# A nanobody against a HicA family toxin

The target is a type II toxin-antitoxin HicA family toxin from Haloferacales: MSGPPRDFSGREIVSVLSSFGYRKDRQRGSHAIMKYTNPDTNEVRTVTVPLHDRVKIGTLQSIAEQCGADDFDAWCRWIDEHR

Our starting binder is this nanobody: EVQLVESGGGLVQAGGSLRLSCAASGSTSTSIYMRWYRQAPGKQRELVASITIVGITKYVDSVKGRFTISRDNAENTLYLQMNSLKPEDTAVYYCWDRREQFSSTSYWGQGTQVTVSS

Here is the predicted structure of the unmutated complex.
């Protein structure tokens, strides 16, 4: 396989984040504000997801960085696997 | 370092039940995603069931309605309740754990034997 797909909607991303413990804190227009409270440290990670039908690759990379992903391809495979 | 230890396997007659446990030990974070796999002799390891940190579950069709995956996040323990067991469920059952969100790293247990006699 030459690489994971990168054609995700914002709603798909929100759905996957929710399955893995993120909560939707609020929505600001076309953006979902997603928060994850680490149950071991109590630190809160905030991720902003635009709710577009197709999120541009630069924005996907930014979302993956906000998620703390160790590489972008791994993040994409995770999203694809669980959408 | 995370170590996974399965228990609860054994010999049971068809129609019987078993409850598998998998305890994660060591200095550990709460697991993000856990699975049960199984492997019969000479066959490929196959997914049986999965569960996320928020309790969302999935099952392979052959075990739906008979097997129930569950977890205790406070104790970092994974369970598989197996009811109405059939000889084709005979396999080594493995616990699988992904500790970190969006990581490619996973951990495997050593496995526990389940044998279902007819």
């Amino acid at each position: 396989m030459s690489g994971p797909p990168r054609d995700f909607s914002g709603r798909e991303i929100v759905s996957v984040l929710s399955s893995f413990g993120y909560r939707k804190d609020r929505q600001r227009g076309s953006h979902a504000i997603m928060k994850y409270t680490n149950p071991d440290t109590n630190e809160v990670r905030t991720v902003t997801v635009p709710l577009h039908d197709r999120v541009k690759i630069g924005t996907l990379q930014s979302i993956a960085e906000q998620c703390g992903a160790d590489d972008f391809d791994a993040w994409c495979r995770w999203i694809d696997e669980h959408r | 370092e995370v170590q996974l230890v399965e228990s609860g396997g054994g010999l049971v007659q068809a129609g019987g039940s078993l409850r598998l446990s998998c305890a994660a030990s060591g200095s550990t974070s709460t697991s993000i995603y856990m699975r049960w796999y199984r492997q019969a002799p000479g066959k490929q390891r196959e997914l049986v069931a999965s569960i996320t940190i928020v309790g969302i579950t999935k099952y392979v069709d052959s075990v739906k309605g008979r097997f129930t995956i569950s977890r205790d996040n406070a104790e970092n323990t994974l369970y598989l309740q197996m009811n109405s067991l059939k000889p084709e469920d005979t396999a080594v059952y493995y616990c699988w754990d992904r500790r970190e969100q969006f990581s490619s790293t996973s951990y495997w247990g050593q496995g526990t034997q389940v044998t279902v006699s007819s």

The site combines target helices bearing Ser19, Phe20, Trp75 and Trp78 with neighbouring loops. The binder's CDR1 reaches target Pro39, Asp40 and His82, its CDR2 covers Ser19 and Phe20, and its CDR3 lies against the tryptophans. Residues are numbered sequentially along each chain.

Every structure and outcome here is a computed prediction, and none comes from an experiment.

## CDR3 and the aromatic surface

Round 1 gives the binder aspartate in place of Gly55, arginine in place of Glu100 and methionine in place of Gln101. Gly55 has no stable contact, Glu100 grazes target Trp78, and Gln101 hydrogen-bonds to the backbone of target Phe20. Predicted affinity rises, and this becomes the running best. Arg100 forms a salt bridge with target Asp70, Met101 nestles against target Phe20, Tyr22, Tyr36 and Trp78, and Asp55 stays free. Charge pairing and nonpolar packing may both contribute.

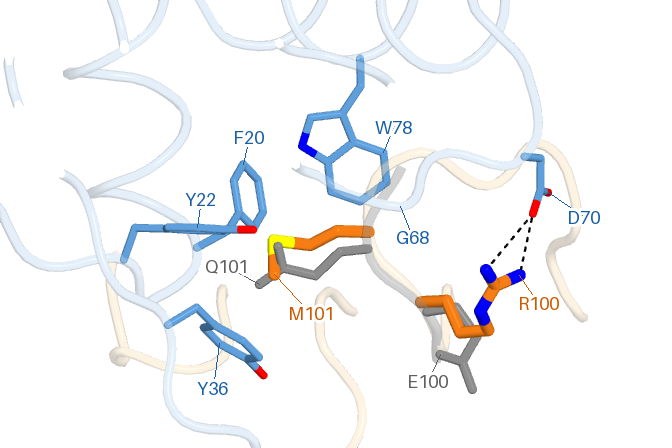
Methionine in place of Gln101 and arginine in place of Glu100 near target Phe20, Tyr22, Tyr36, Asp70 and Trp78, with old side chains gray, new ones orange and target residues blue. Here and below, any dashes link polar atoms that lie close in one sampled model; a bond that most other predictions lack is treated as absent in the text.

Round 2 tries threonine in place of Arg100, proline in place of Met101 and alanine in place of Phe102. The first two make the contacts just described, while Phe102 rests against target Leu17, Cys67, Ala69, Trp75 and Trp78 and shares a backbone hydrogen bond with Asp70. The predicted effect is strongly negative. No reliable binding arrangement emerges, plausibly because so much of the loop's contact surface goes at once.

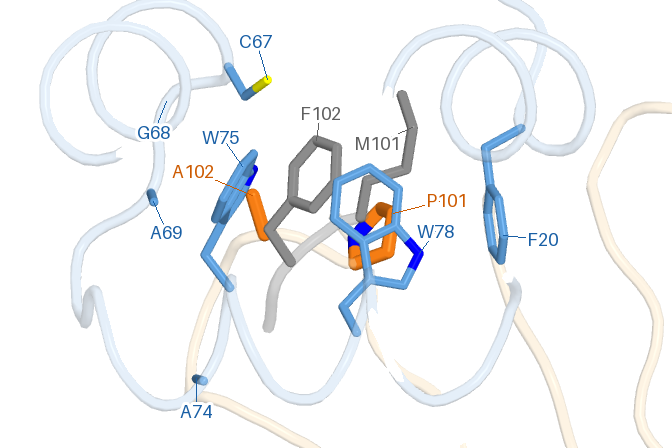
Alanine in place of Phe102 and proline in place of Met101, with target Phe20, Cys67, Trp75 and Trp78.

In round 3 we have glutamate in place of Tyr33, lysine in place of Arg99 and proline in place of Met101. CDR1's Tyr33 touches target Phe20, Trp78 and His82, Arg99 has no regular partner, and Met101 sits among the aromatics. Predicted affinity falls sharply. Glu33 keeps only Phe20, Lys99 and Pro101 make no lasting contact, and binder Arg98 loses Trp78. The lost packing is a likely cause.

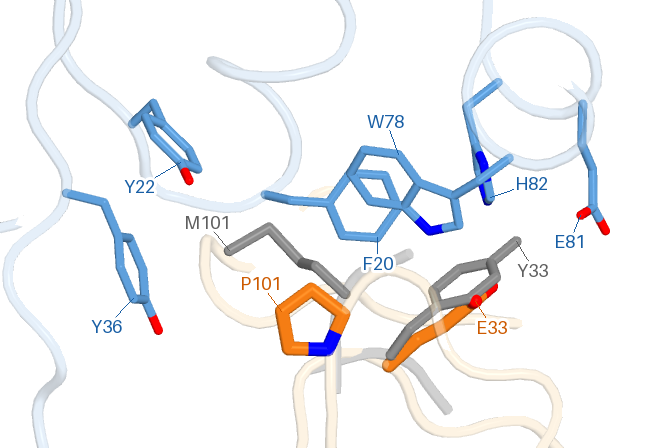
Glutamate in place of Tyr33 and proline in place of Met101, with target Phe20, Tyr22, Tyr36, Trp78 and His82.

Round 4 brings asparagine in place of Ser29, alanine in place of Thr52 and tyrosine in place of Phe102. Ser29 brushes target Asp40, CDR2's Thr52 contacts target Ser19 and Phe20 and hydrogen-bonds to the Ser19 backbone, and Phe102 occupies its hydrophobic pocket. The combination is predicted to destabilize the complex greatly. With no trustworthy structure, we can only suspect the missing threonine hydroxyl or the polar group added to the pocket.

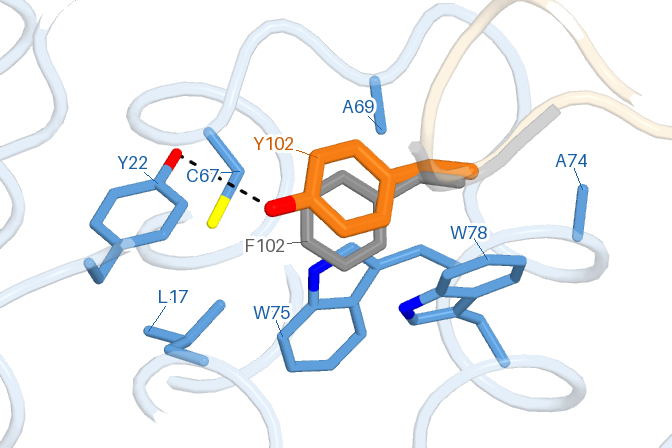
Tyrosine in place of Phe102, with target Leu17, Cys67, Trp75 and Trp78.

Round 5 makes a single mutation, methionine in place of Phe102, whose ring reaches target Leu17 and both tryptophans. Predicted affinity decreases steeply. Methionine keeps Cys67, Ala69 and Trp75 but loses Leu17, Trp78 and the backbone bond to Asp70, and binder Ile32 slips off Phe20. Being hydrophobic is apparently not enough here.

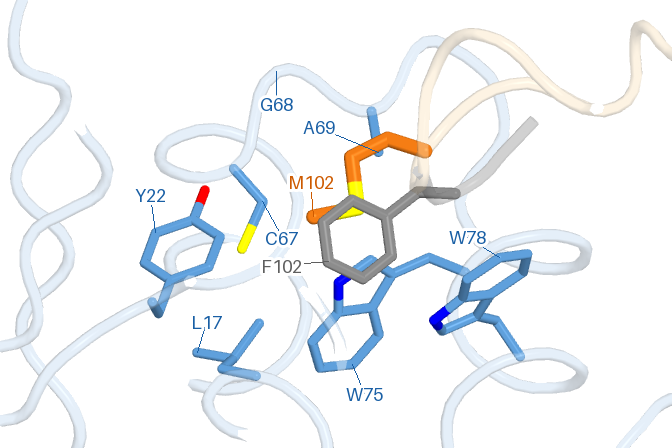
Methionine in place of Phe102, with target Leu17, Cys67, Ala69, Trp75 and Trp78.

## The CDR1 and CDR2 flanks

Round 6 puts arginine in place of Thr30 and aspartate in place of Val54. Thr30 lies against target Pro39 and hydrogen-bonds with Asp40, while Val54 covers target Ser19. The predicted effect is large and negative. Arg30 keeps Pro39 and forms a salt bridge with Asp40, Asp54 trades Ser19 for a hydrogen bond to the Gly21 backbone, and binder Ile32 loses Phe20. Perhaps the new polar contacts cannot repay the cost of stripping water from charged groups.

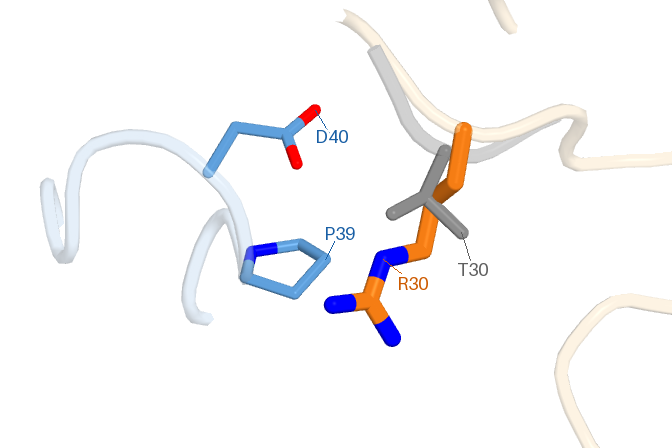
Arginine in place of Thr30, with target Pro39 and Asp40.

## Around target Trp78

Round 7 tests glutamine in place of Arg98, a CDR3 residue that leans on target Trp78. Predicted affinity increases, and Gln98 joins the running best. Glutamine leans on the same ring, so the contacts do not explain the gain.

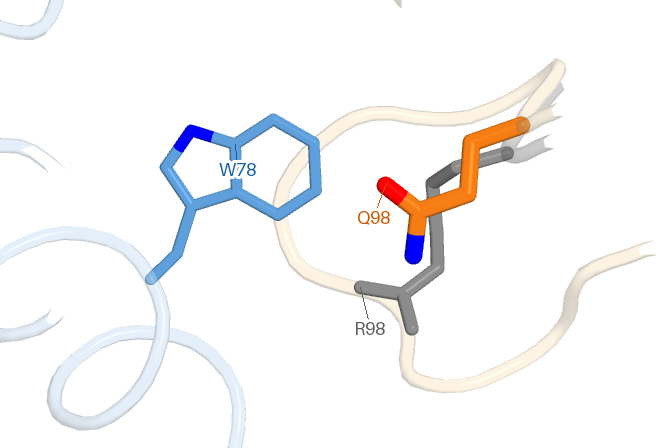
Glutamine in place of Arg98, with target Trp78.

Round 8 pairs histidine in place of Tyr33 with asparagine in place of Arg100. The tyrosine touches target Phe20 and His82, and the arginine bridges to Asp70. Predicted affinity falls. His33 retains only Phe20, Asn100 merely skims Trp78, and binder Phe102 loses Ala69. Either the reduced packing or the missing charge pair could be responsible.

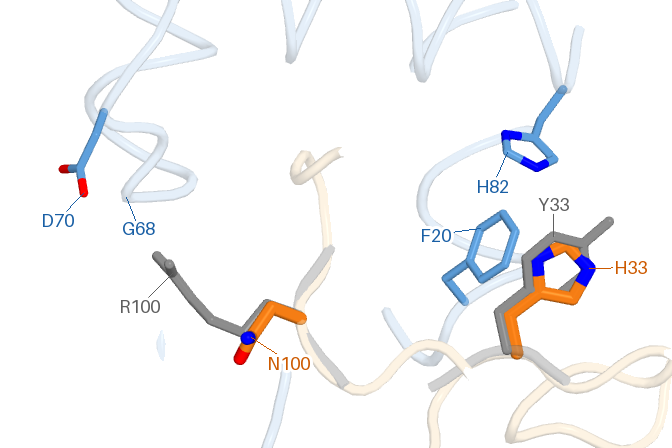
Histidine in place of Tyr33 and asparagine in place of Arg100, with target Phe20, Asp70 and His82.

For round 9 we have isoleucine in place of Phe102, in the pocket lined by target Leu17, Cys67, Ala69, Trp75 and Trp78. This is predicted to destabilize the complex severely. Isoleucine keeps all of these except Leu17, but binder Gln98 leaves Trp78 and the Arg100 salt bridge breaks. A branched side chain may seat the whole loop differently.

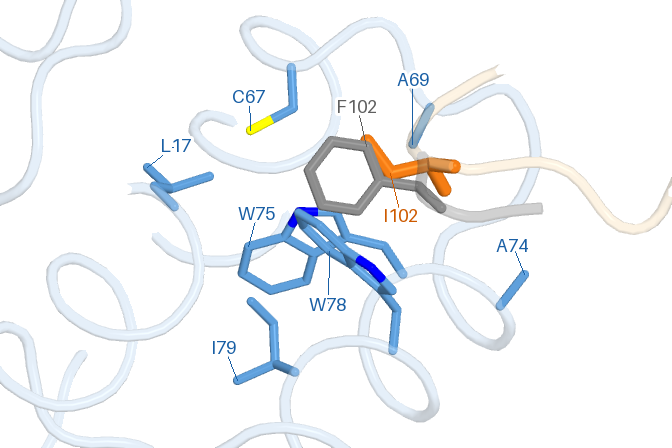
Isoleucine in place of Phe102, with target Leu17, Cys67, Ala69, Trp75 and Trp78.

Round 10 introduces valine in place of Ile32, which touches target Phe20, and aspartate in place of Ser104, which has no consistent partner. The predicted effect is positive, and both mutations enter the running best. Val32 only grazes Phe20 and Trp78, while Asp104 forms a salt bridge with target Arg77. That pairing is the likelier explanation, though neither mutation is tested alone.

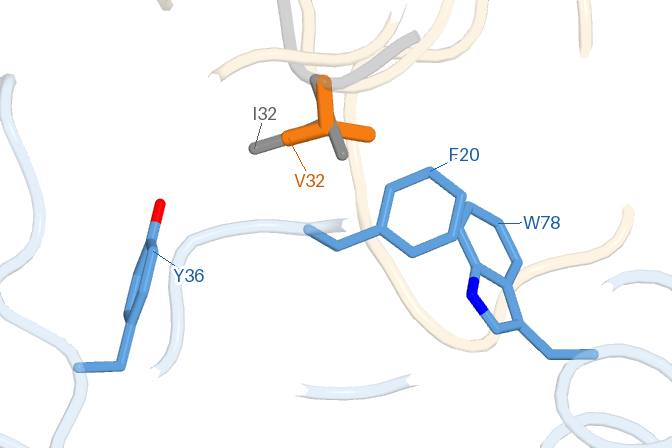
Valine in place of Ile32, with target Phe20, Tyr36 and Trp78.

## Around target Phe20

Round 11 combines glycine in place of Asp55, arginine in place of Met101 and serine in place of Asp104. Asp55 is free, Met101 lies in the target's aromatic cluster, and Asp104 pairs with Arg77. Predicted affinity falls a long way. Arg101 contacts Tyr36 and Phe20, hydrogen-bonding to the former and to the latter's backbone, but loses Tyr22 and Trp78. Gly55 and Ser104 hold nothing, and binder Thr30 leaves Pro39. A charge among the rings and the lost salt bridge probably both cost something.

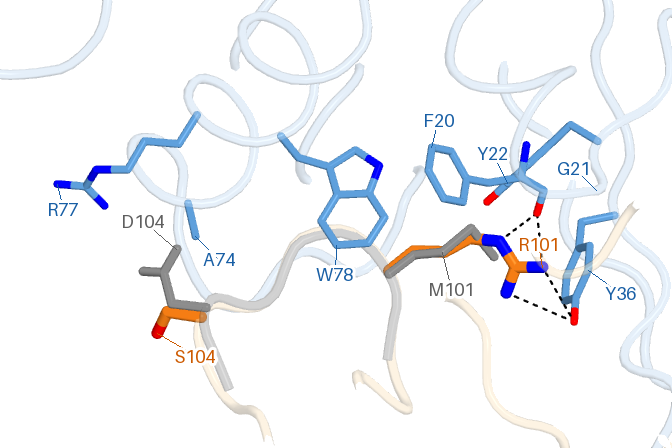
Arginine in place of Met101 and serine in place of Asp104, with target Phe20, Tyr22, Tyr36, Arg77 and Trp78.

Round 12 has methionine in place of Tyr33, glycine in place of Val54 and threonine in place of Arg100. The outgoing residues contact target Phe20 and His82, Ser19, and Asp70, respectively. Predicted affinity decreases. Met33 preserves the tyrosine's partners, but Gly54 only skims Ser19 through Gly21, and Thr100 just brushes Trp78. Suspicion therefore falls on the thinner packing and the absent salt bridge.

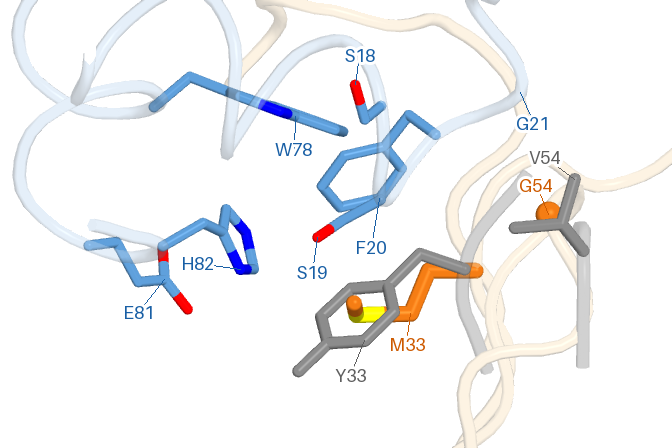
Methionine in place of Tyr33 and glycine in place of Val54, with target Ser19, Phe20, Gly21 and His82.

Round 13 places leucine in place of Arg100, the partner of target Asp70, and tryptophan in place of Met101, which spans the aromatic cluster. The pair is predicted to destabilize the complex heavily. Leu100 hardly meets Trp78, and Trp101 keeps Phe20, Tyr22 and Tyr36 but loses Trp78. Leucine cannot pair with a charge, and a rigid indole may fit less well than flexible methionine.

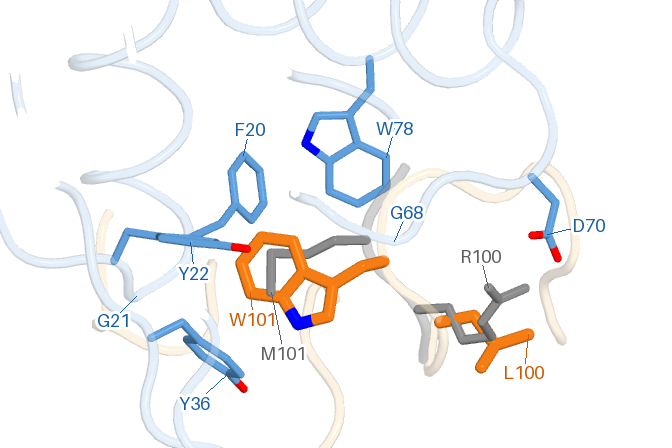
Tryptophan in place of Met101 and leucine in place of Arg100, with target Phe20, Tyr22, Tyr36, Asp70 and Trp78.

Round 14 tries phenylalanine in place of Tyr33, against target Phe20 and His82. Predicted affinity is essentially unchanged, and the running best keeps tyrosine. Phenylalanine holds both partners, although binder Val54 loses Ser19. The hydroxyl seems dispensable.

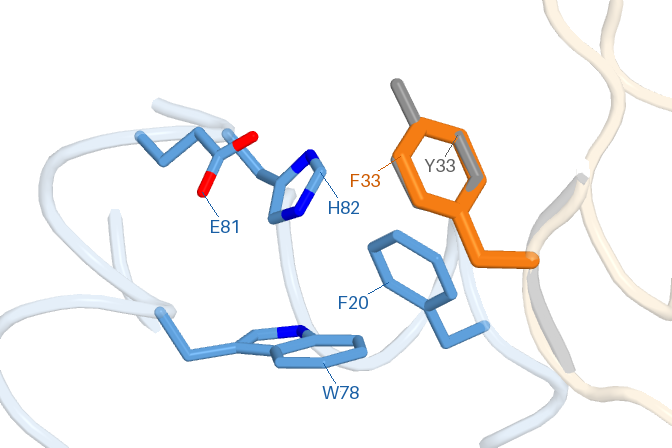
Phenylalanine in place of Tyr33, with target Phe20, Trp78 and His82.

## The pocket beside target Trp75

Round 15 isolates alanine in place of Phe102, which now contacts target Leu17, Cys67, Trp75 and Trp78. The predicted effect is negative. Alanine touches Ala69 and both tryptophans and makes a backbone bond with Asp70, but misses Leu17 and Cys67, while binder Gln98 loses Trp78. The penalty is milder than for methionine or isoleucine, albeit in a different background, suggesting that shape matters more than bulk.

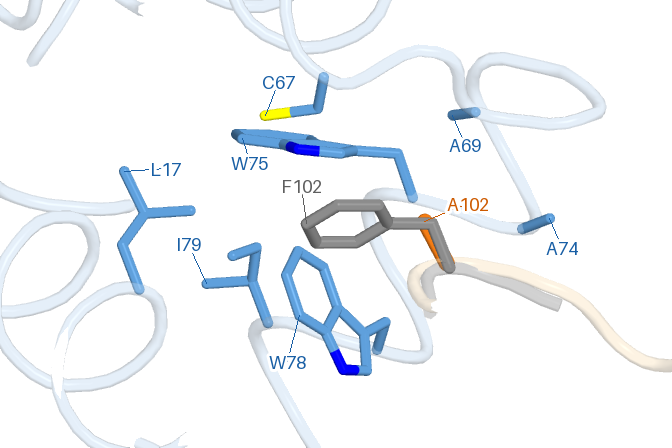
Alanine in place of Phe102, with target Leu17, Cys67, Ala69, Trp75 and Trp78.

Round 16 uses tryptophan in place of the pocket residue Phe102 and proline in place of Ser103, which lightly touches target Trp78. Predicted affinity decreases greatly. Trp102 spreads over Cys67, Gly68, Ala69, Ala74 and both tryptophans without reaching Leu17, and Pro103 has no stable contact. Binder Gln98 loses Trp78, and Met101 loses Tyr22 and Tyr36. The larger ring or the stiffer backbone may displace the loop.

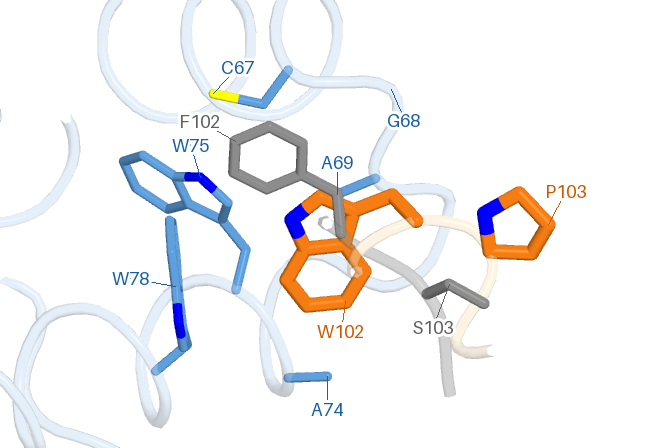
Tryptophan in place of Phe102 and proline in place of Ser103, with the old binder laid onto the new pose near target Cys67, Ala69, Trp75 and Trp78.

Round 17 sets asparagine in place of Arg100, which pairs with target Asp70, and valine in place of Phe102, which reaches Leu17, Cys67 and the tryptophans. Predicted affinity falls drastically. Asn100 finds no partner, Val102 touches only Ala69, and binder Gln98 leaves Trp78. Met101 gains a backbone hydrogen bond to Trp78, apparently too little to offset those losses.

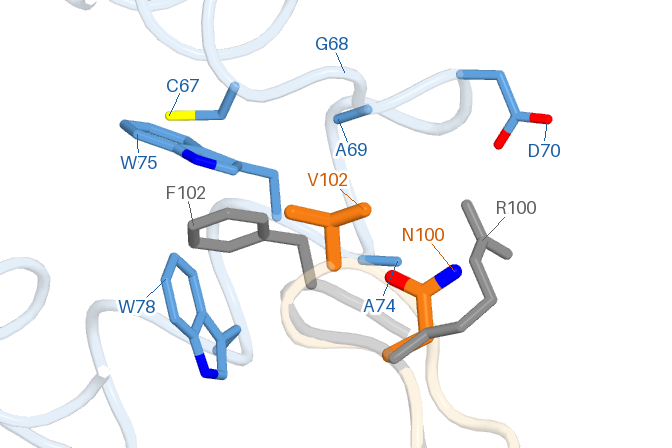
Valine in place of Phe102 and asparagine in place of Arg100, with target Cys67, Ala69, Asp70, Trp75 and Trp78.

## The whole interface

The best design overall comes from round 10: EVQLVESGGGLVQAGGSLRLSCAASGSTSTSVYMRWYRQAPGKQRELVASITIVDITKYVDSVKGRFTISRDNAENTLYLQMNSLKPEDTAVYYCWDQRRMFSDTSYWGQGTQVTVSS

It carries Val32, Asp55, Gln98, Arg100, Met101 and Asp104. Its predicted affinity is far above that of the starting nanobody, and its interface is modelled with confidence.

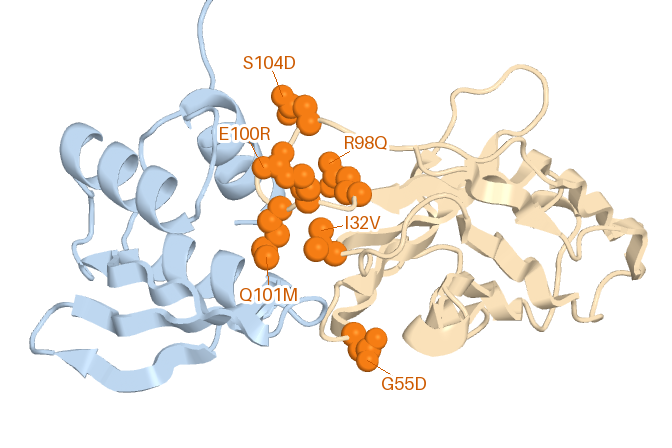
The final complex, with the target pale blue, the binder pale orange and side chains that differ from the start as orange spheres.

The predictions favor a hydrophobic CDR3 core flanked by complementary charges. Binder position 102 prefers phenylalanine, the only residue tried there that is seen to reach target Leu17. Position 101 does best with flexible, nonpolar methionine among target Phe20, Tyr22, Tyr36 and Trp78. Arg100 facing target Asp70 and Asp104 facing target Arg77 also appear favorable, though neither is isolated, and glutamine is preferred to arginine at position 98.

Outside CDR3, binder position 33 accepts tyrosine or phenylalanine against target Phe20 and His82. The best design also retains Thr30 at target Asp40, Arg35 at target Glu81, and Thr52, Ile53, Val54 and Ile56 over target Ser19 and Phe20. The predictions argue against replacing Phe102, removing the flanking charges, putting proline into this stretch of CDR3, or trading close nonpolar packing for charged side chains, even when they bring a new hydrogen bond.